Biochemist: The target is a DUF3471 domain-containing protein from an Acidobacteriota bacterium.

Its sequence is: MSGFHQLRDFRYRLTVDTAVISTLNGKPRVVTIPAKSTITILDGPFNGARLVEIFWEGKTLMMFTADLKAHAELVDRKKMGISD

The starting nanobody is: QVQLVESGGGLVQTGGSLRLSCAASGRTPSINFMGWFRQAPGKEREFVSSILPVGGLQFYANSVKGRFTISRDNAKNTVYLQMNSLKAEDTAVYYCAANSPKDFEVEDREDYDYWGQGTQVTVSS

Predicted complex (target, then binder):
């Protein structure tokens, strides 16, 4: 539990095409994030630690924690006012 | 080319149970998203349940929650629908539906690319 809270604002690069869930307007939609895409952890976990909330290309999505653990590589931590 | 083959339909009394199976076969390498729709006489085909390949996340129509359970055997590329506490309004042709990986609305019949021929479920009192 605390480990995912401490992952807030960390960015990960996906190593495979990864299916995620959008629930915009209460209607579940499968969305595929391409391999090599970068995502940001927003919150979680939810649903008995099975899901984590992520941000990708302007969208808030739910990703399986199993996919994060298996198919994501840490890039950095997104911080306010830090840029290269 | 993908084939979906449903089985397990039949006639059952109110309160009874049935288990539907859908096996996916064919040359397409990635049928990953599978679910069930149903169509009663005079009604449009409606969403019943689906299961995603990753994490086993399950979705149910409100009318079947608590009575129906979807499960998946990934090794056999087969999904199952356990239907308990059956009611007359569950009478319908049940269709297996599937997608290869793509973006789609889980409950929208128009977003599914592959369909079986259906299996009849009849619930009598």
């Amino acid at each position: 539990m605390s480990g995912f809270h401490q992952l807030r604002d960390f960015r990960y690069r996906l190593t495979v095409d990864t299916a995620v869930i959008s629930t915009l307007n209460g209607k579940p939609r499968v969305v595929t994030i391409p391999a090599k895409s970068t995502i940001t952890i927003l919150d979680g976990p939810f649903n008995g630690a099975r899901l984590v909330e992520i941000f990708w290309e302007g969208k808030t999505l739910m990703m399986f924690t199993a996919d994060l653990k298996a198919h994501a590589e840490l890039v950095d931590r997104k911080k306010m006012g830090i840029s290269d | 080319q993908v084939q979906l083959v449903e089985s397990g339909g039949g006639l059952v009394q109110t309160g009874g149970s049935l288990r539907l199976s859908c096996a996916a076969s064919g040359r397409t390498p990635s049928i990953n998203f599978m679910g069930w729709f149903r169509q009663a006489p005079g009604k449009e085909r409606e969403f019943v349940s689906s299961i995603l390949p990753v994490g086993g996340l399950q979705f149910y129509a409100n009318s079947v929650k608590g009575r129906f359970t979807i499960s998946r055997d990934n090794a056999k590329n087969t999904v199952y629908l356990q239907m308990n506490s059956l009611k007359a309004e569950d009478t319908a042709v049940y269709y297996c539906a599937a997608n290869s990986p793509k973006d789609f609305e889980v409950e929208d019949r128009e977003d599914y690319d592959y369909w079986g021929q259906g299996t009849q479920v009849t619930v009598s009192s």

Structural biologist: None of these binders has been made or assayed, so every structure and outcome is a prediction.

Biochemist: Numbering straight along each chain, the first variant has leucine in place of Phe104 and alanine in place of Glu107, in the binder's CDR3 loop. What happens?

Structural biologist: It is far less likely to bind, by the model, so the starting design remains our reference. There, Phe104 packs against target Val30 and shares a backbone hydrogen bond with it, while Glu107 rests on target Pro28. The variant has no reliable placement, and either mutation could be responsible.

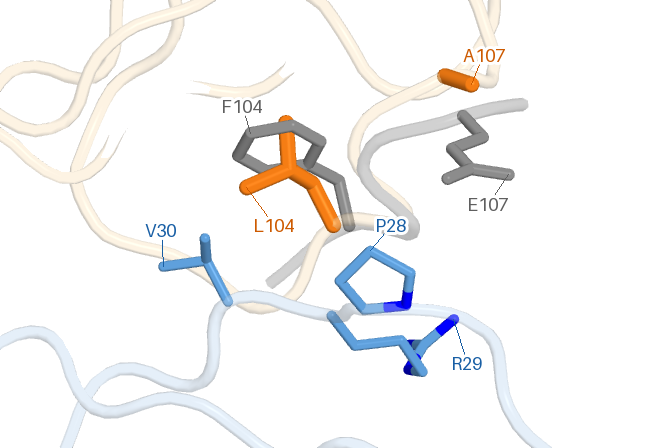
Leucine in place of Phe104 and alanine in place of Glu107, with old side chains gray, new ones orange, and target Pro28, Arg29 and Val30 blue. These views use one predicted model apiece and draw its polar contacts as dashes; the description keeps to bonds found in a majority of the models.

Biochemist: What about arginine in place of Val106, with aspartate in place of Glu107?

Structural biologist: That pair is predicted to impair binding severely. Both original residues lie against target Pro28, and Val106 also hydrogen-bonds to it, backbone to backbone. A long, charged arginine may fit badly here, but the new arrangement is uncertain and the mutations aren't separated.

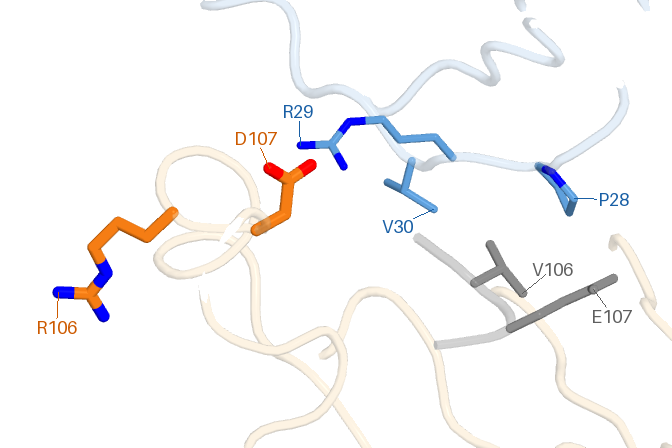
Arginine in place of Val106 and aspartate in place of Glu107, overlaid on the reference pose beside target Pro28, Arg29 and Val30.

Biochemist: And aspartate in place of Phe59, in CDR2, with lysine in place of Glu105, in CDR3?

Structural biologist: By the model, this variant is much less likely to bind. In the reference, Phe59 meets target Pro28 and Glu105 lies along target Arg29. No dependable complex emerges, perhaps because a nonpolar contact is lost, a positive charge approaches the arginine, or both.

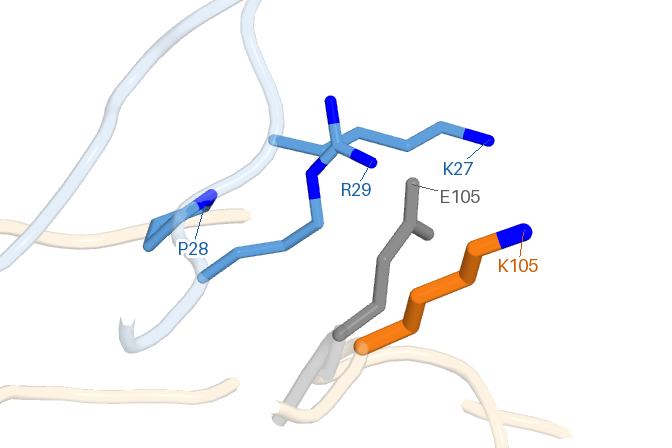
Lysine in place of Glu105, with target Lys27, Pro28 and Arg29.

Biochemist: How does leucine in place of Phe33 fare alongside threonine in place of Asp111?

Structural biologist: Together they are predicted to impair binding. Phe33, in CDR1, covers target Ala19 and Val30, whereas Asp111, in CDR3, only grazes target Arg29. Leucine might cover that nonpolar patch less fully, though I can't apportion blame or trust the new contacts.

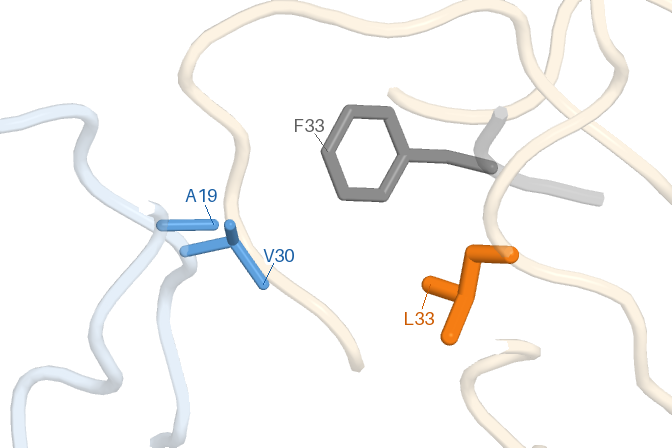
Leucine in place of Phe33, with target Ala19 and Val30.

Biochemist: What does leucine in place of Phe104 do alone?

Structural biologist: It leaves the nanobody less likely to bind, by the model, with no clear docking position. Leucine is still hydrophobic, so target Val30 may need the ring's broad face. The drop is smaller than in the first variant, suggesting that alanine at 107 adds harm there.

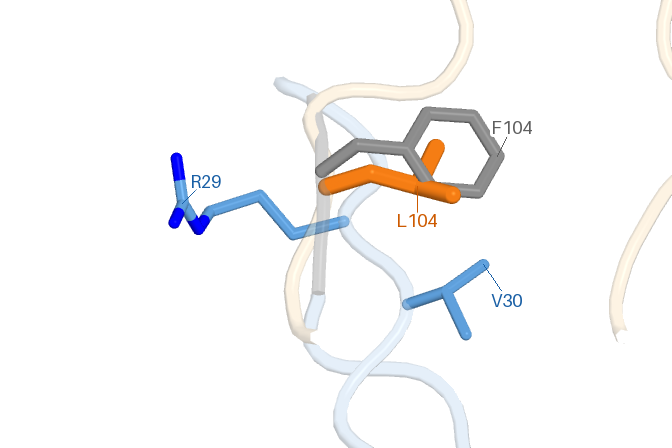
Leucine in place of Phe104, with target Arg29 and Val30.

Biochemist: Next door, what about glutamine in place of Asp103?

Structural biologist: This is predicted to impair binding. Asp103 sits against target Val31 and hydrogen-bonds to the backbone of target Thr32. Glutamine is longer and neutral, so it may miss that geometry, although its own contacts are unresolved.

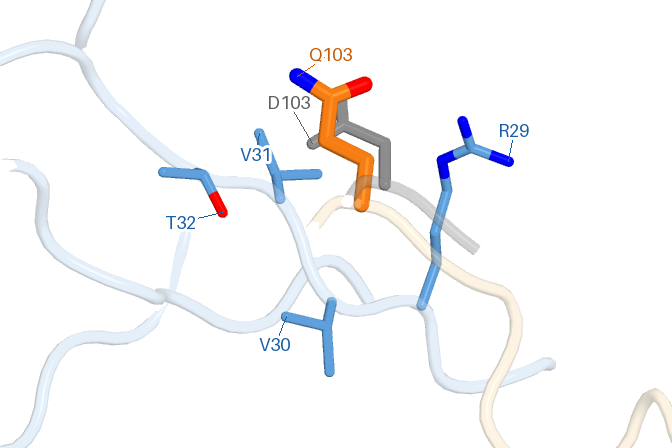
Glutamine in place of Asp103, with target Arg29 through Thr32.

Biochemist: And arginine in place of Asp103?

Structural biologist: The model makes that variant far less likely to bind, and cannot place it convincingly. Aspartate can accept a hydrogen bond from a backbone amide, while arginine's side chain is a bulky donor. It probably cannot reproduce the link to target Thr32.

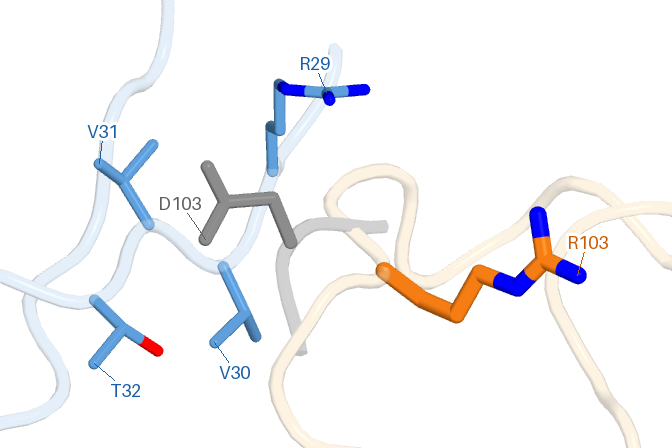
Arginine in place of Asp103, overlaid on the reference pose beside target Arg29 through Thr32.

Biochemist: In CDR2, what comes of glutamine in place of Leu57?

Structural biologist: Predicted binding is about the same, so the reference stays. Glutamine leans on target Phe64 as leucine does, although binder Val54 loses its contact with that ring. The position seems to tolerate a polar side chain of similar size.

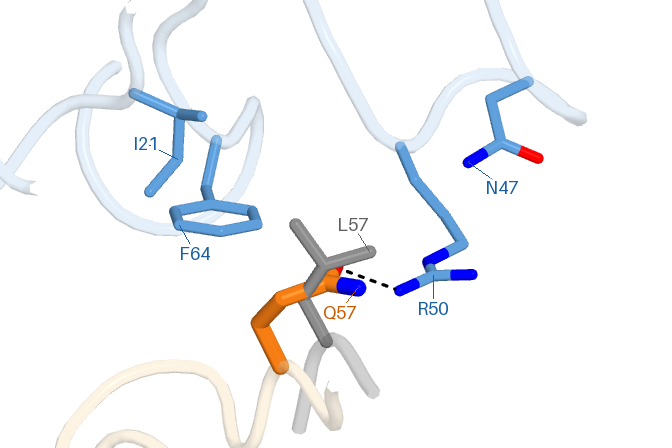
Glutamine in place of Leu57, with target Ile21, Asn47, Arg50 and Phe64.

Biochemist: What about leucine in place of Pro53, with proline in place of Gly55?

Structural biologist: These CDR2 mutations are predicted to improve binding, and this variant becomes the reference. Gly55 only brushes target Phe64, whereas proline packs against it. Position 53 has no lasting target contact before or after. Binder Leu57 also picks up target Ile21, while binder Leu52 loses Ile21 and binder Val54 loses Phe64. Proline offers a nonpolar ring and may stiffen the loop, but neither mutation can be credited alone.

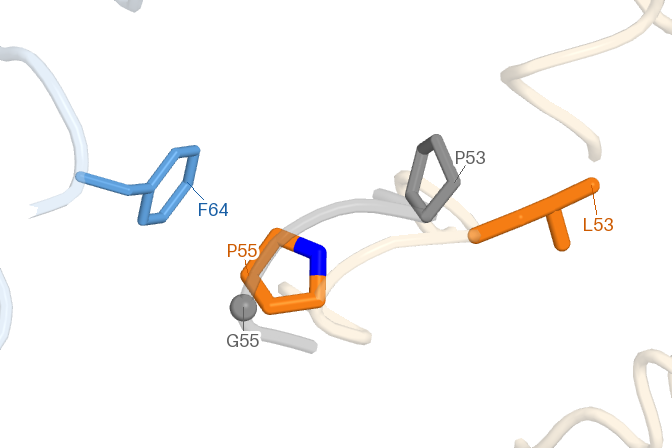
Leucine in place of Pro53 and proline in place of Gly55, with target Phe64.

Biochemist: On that background, what does glycine in place of Glu105 do?

Structural biologist: The variant is about as likely to bind, by the model, and isn't kept. In the current reference, Glu105 packs along target Arg29 and forms a salt bridge with it. Glycine merely skims target Pro28 and Arg29, but binder Val106 gains contact with Arg29, which may compensate. Exposed salt bridges also often contribute little, since water competes for both charges.

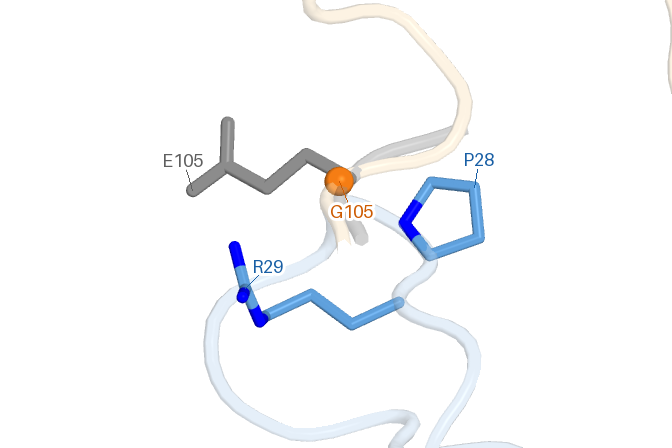
Glycine in place of Glu105, with target Pro28 and Arg29.

Biochemist: And alanine in place of Asp103, with threonine in place of Val106?

Structural biologist: They are predicted to impair binding greatly, and the pose becomes uncertain. Alanine has no side-chain group to hydrogen-bond with target Thr32, and threonine puts a hydroxyl where valine meets target Pro28. Either could matter, though the result fits the other replacements of Asp103.

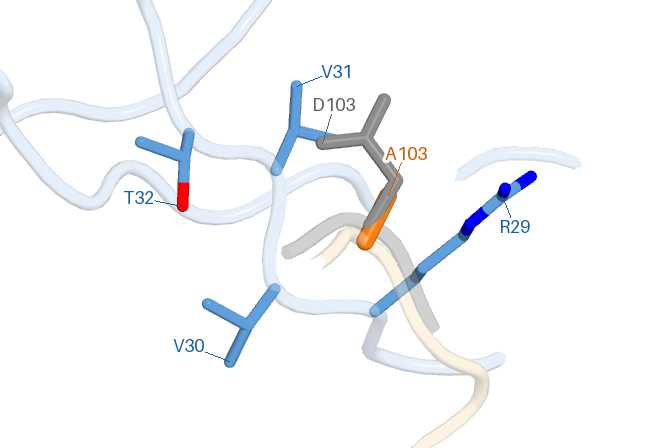
Alanine in place of Asp103, with target Arg29 through Thr32.

Biochemist: How about aspartate in place of Phe104?

Structural biologist: That makes the nanobody far less likely to bind, by the model, with no trustworthy complex. Aspartate could in principle keep the backbone bond to target Val30, so the likely trouble is a small, charged group replacing a ring against a nonpolar side chain.

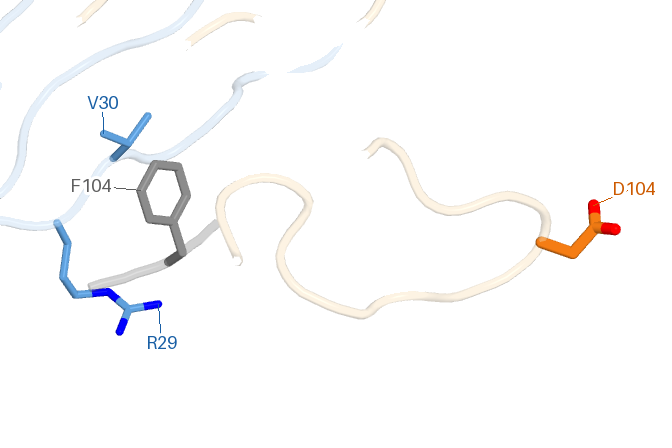
Aspartate in place of Phe104, overlaid on the reference pose beside target Arg29 and Val30.

Biochemist: In CDR1, what follows from arginine in place of Asn32?

Structural biologist: The mutation is predicted to impair binding. Asn32 only just reaches target Ala19, and arginine finds no consistent partner. Meanwhile, target Ile21 trades its contact with binder Leu57 for one with binder Phe59. These small shifts don't really explain the loss.

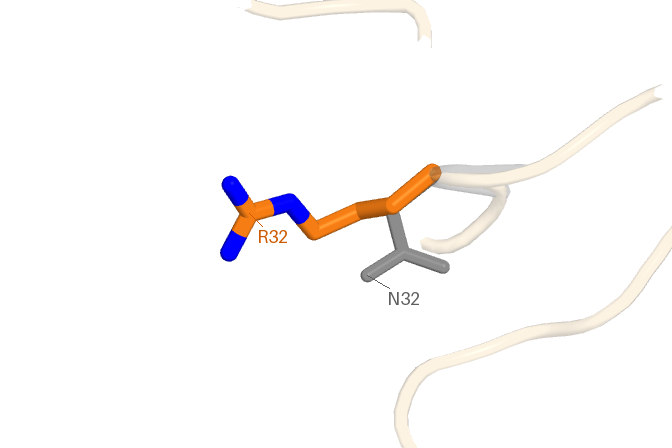
Arginine in place of Asn32, with the reference binder overlaid on the new pose and no target residue near enough to draw.

Biochemist: What about tryptophan in place of Phe33, with arginine in place of Phe59?

Structural biologist: By the model, the pair is much less likely to bind. In the reference, Phe33 rests on target Val30 and Phe59 on target Pro28. Tryptophan may crowd one nonpolar contact and arginine brings charge to the other, but without a credible pose or single mutations, that remains inference.

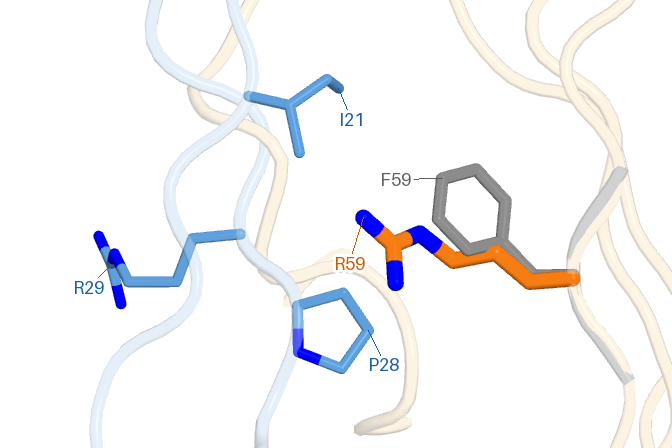
Arginine in place of Phe59, overlaid on the reference pose beside target Ile21, Pro28 and Arg29.

Biochemist: And tyrosine in place of Phe104?

Structural biologist: It is predicted to impair binding. Tyrosine keeps both the packing and the backbone hydrogen bond with target Val30, so the contacts don't account for the difference. Possibly the added hydroxyl is costly to shield from water.

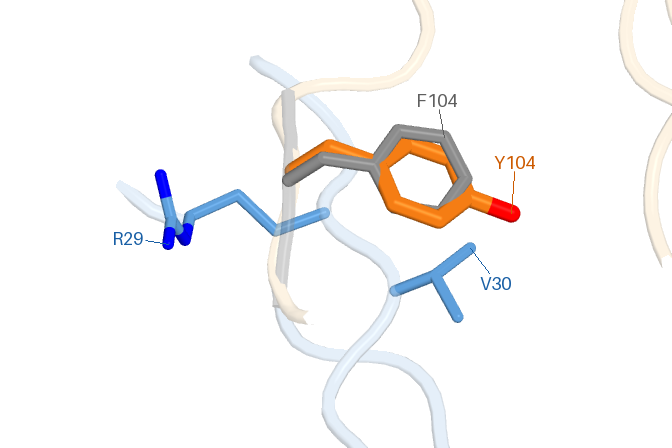
Tyrosine in place of Phe104, with target Arg29 and Val30.

Biochemist: What happens with aspartate in place of Phe104 and proline in place of Val106?

Structural biologist: This variant is far less likely to bind, by the model, and its placement is unresolved. The original residues make backbone bonds to target Val30 and Pro28. Proline lacks the amide hydrogen such pairing often uses, but aspartate at 104 is already very damaging alone, so proline's share is unknown.

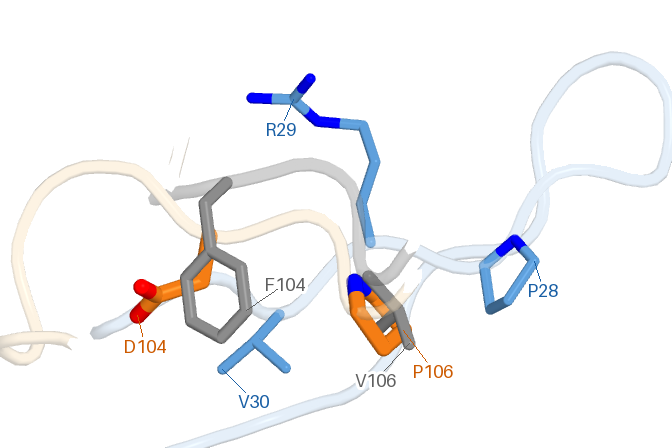
Aspartate in place of Phe104 and proline in place of Val106, overlaid on the reference pose beside target Pro28, Arg29 and Val30.

Biochemist: How about phenylalanine in place of Leu57?

Structural biologist: That is predicted to improve binding, and it joins the reference. Leucine touches target Ile21 and Phe64. Phenylalanine keeps Phe64, gives up Ile21 and reaches target Arg50 and Leu51, while binder Val106 gains contact with target Arg29. The larger, flat ring probably covers this patch more fully than leucine or glutamine can.

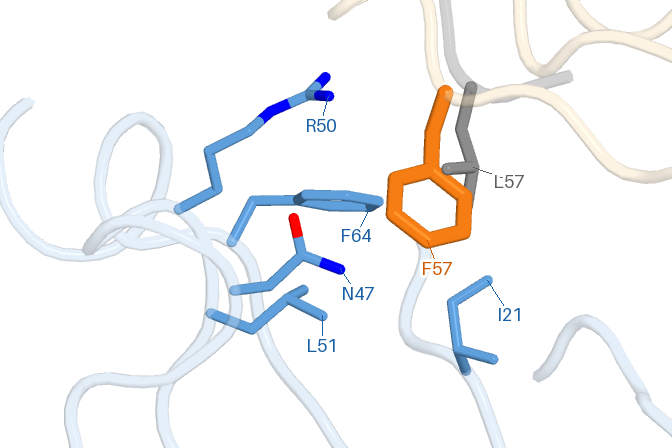
Phenylalanine in place of Leu57, with target Ile21, Asn47, Arg50, Leu51 and Phe64.

Biochemist: And glycine in place of Glu110, in CDR3?

Structural biologist: Predicted binding is essentially unchanged, and the mutation isn't carried forward. Neither residue holds a steady contact with the target, which fits a position that contributes little to the interface.

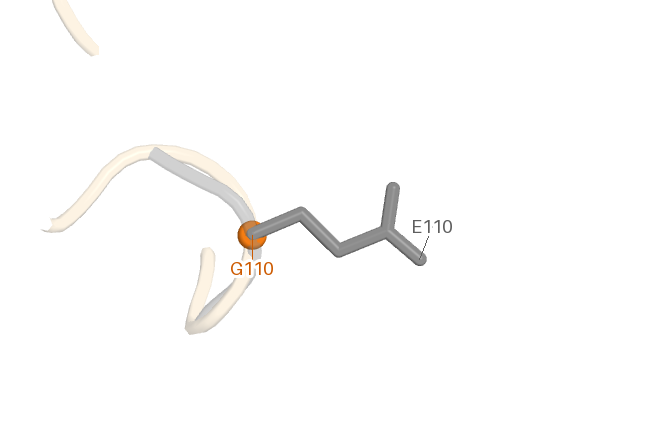
Glycine in place of Glu110, with no target residue near enough to draw.

Biochemist: Which design comes out best overall?

Structural biologist: The one with leucine in place of Pro53, proline in place of Gly55 and phenylalanine in place of Leu57. By the model, it is far more likely to bind than the starting nanobody, though confidence in its interface is moderate.

Its sequence is: QVQLVESGGGLVQTGGSLRLSCAASGRTPSINFMGWFRQAPGKEREFVSSILLVPGFQFYANSVKGRFTISRDNAKNTVYLQMNSLKAEDTAVYYCAANSPKDFEVEDREDYDYWGQGTQVTVSS

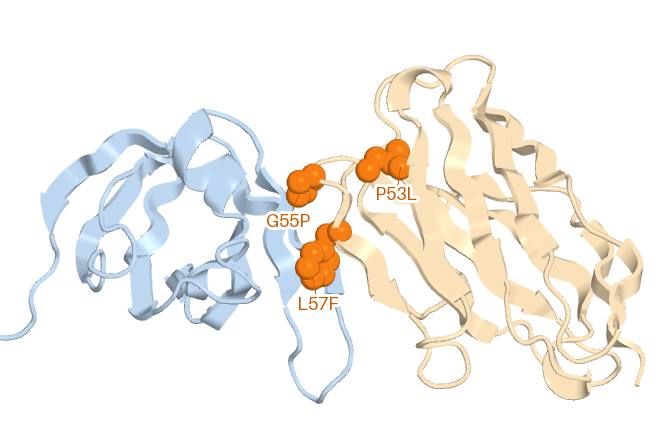
The whole final complex, with the target pale blue, the binder pale orange and the side chains that differ from the start as orange spheres.

Biochemist: So what does this target want from a binder?

Structural biologist: The predictions favor a CDR3 that runs along target Pro28 through Thr32, held by backbone hydrogen bonds from binder positions 104 and 106. They prefer aspartate at 103 for the backbone of target Thr32, and phenylalanine at 104 against target Val30, where even leucine and tyrosine fall short. Binder Val106, Phe33 and Phe59 supply nonpolar packing that looks worth keeping, as does the contact from Glu107, though that evidence comes only from paired mutations.

In CDR2, they favor nonpolar rings around target Phe64: phenylalanine at 57, which also reaches target Arg50 and Leu51, and proline at 55, accompanied by leucine at 53. Binder Glu105 and Glu110 can each become glycine at little predicted cost. The changes to avoid are arginine at 32, longer side chains at 103 and, especially, a positive charge at 103 or a negative one at 104.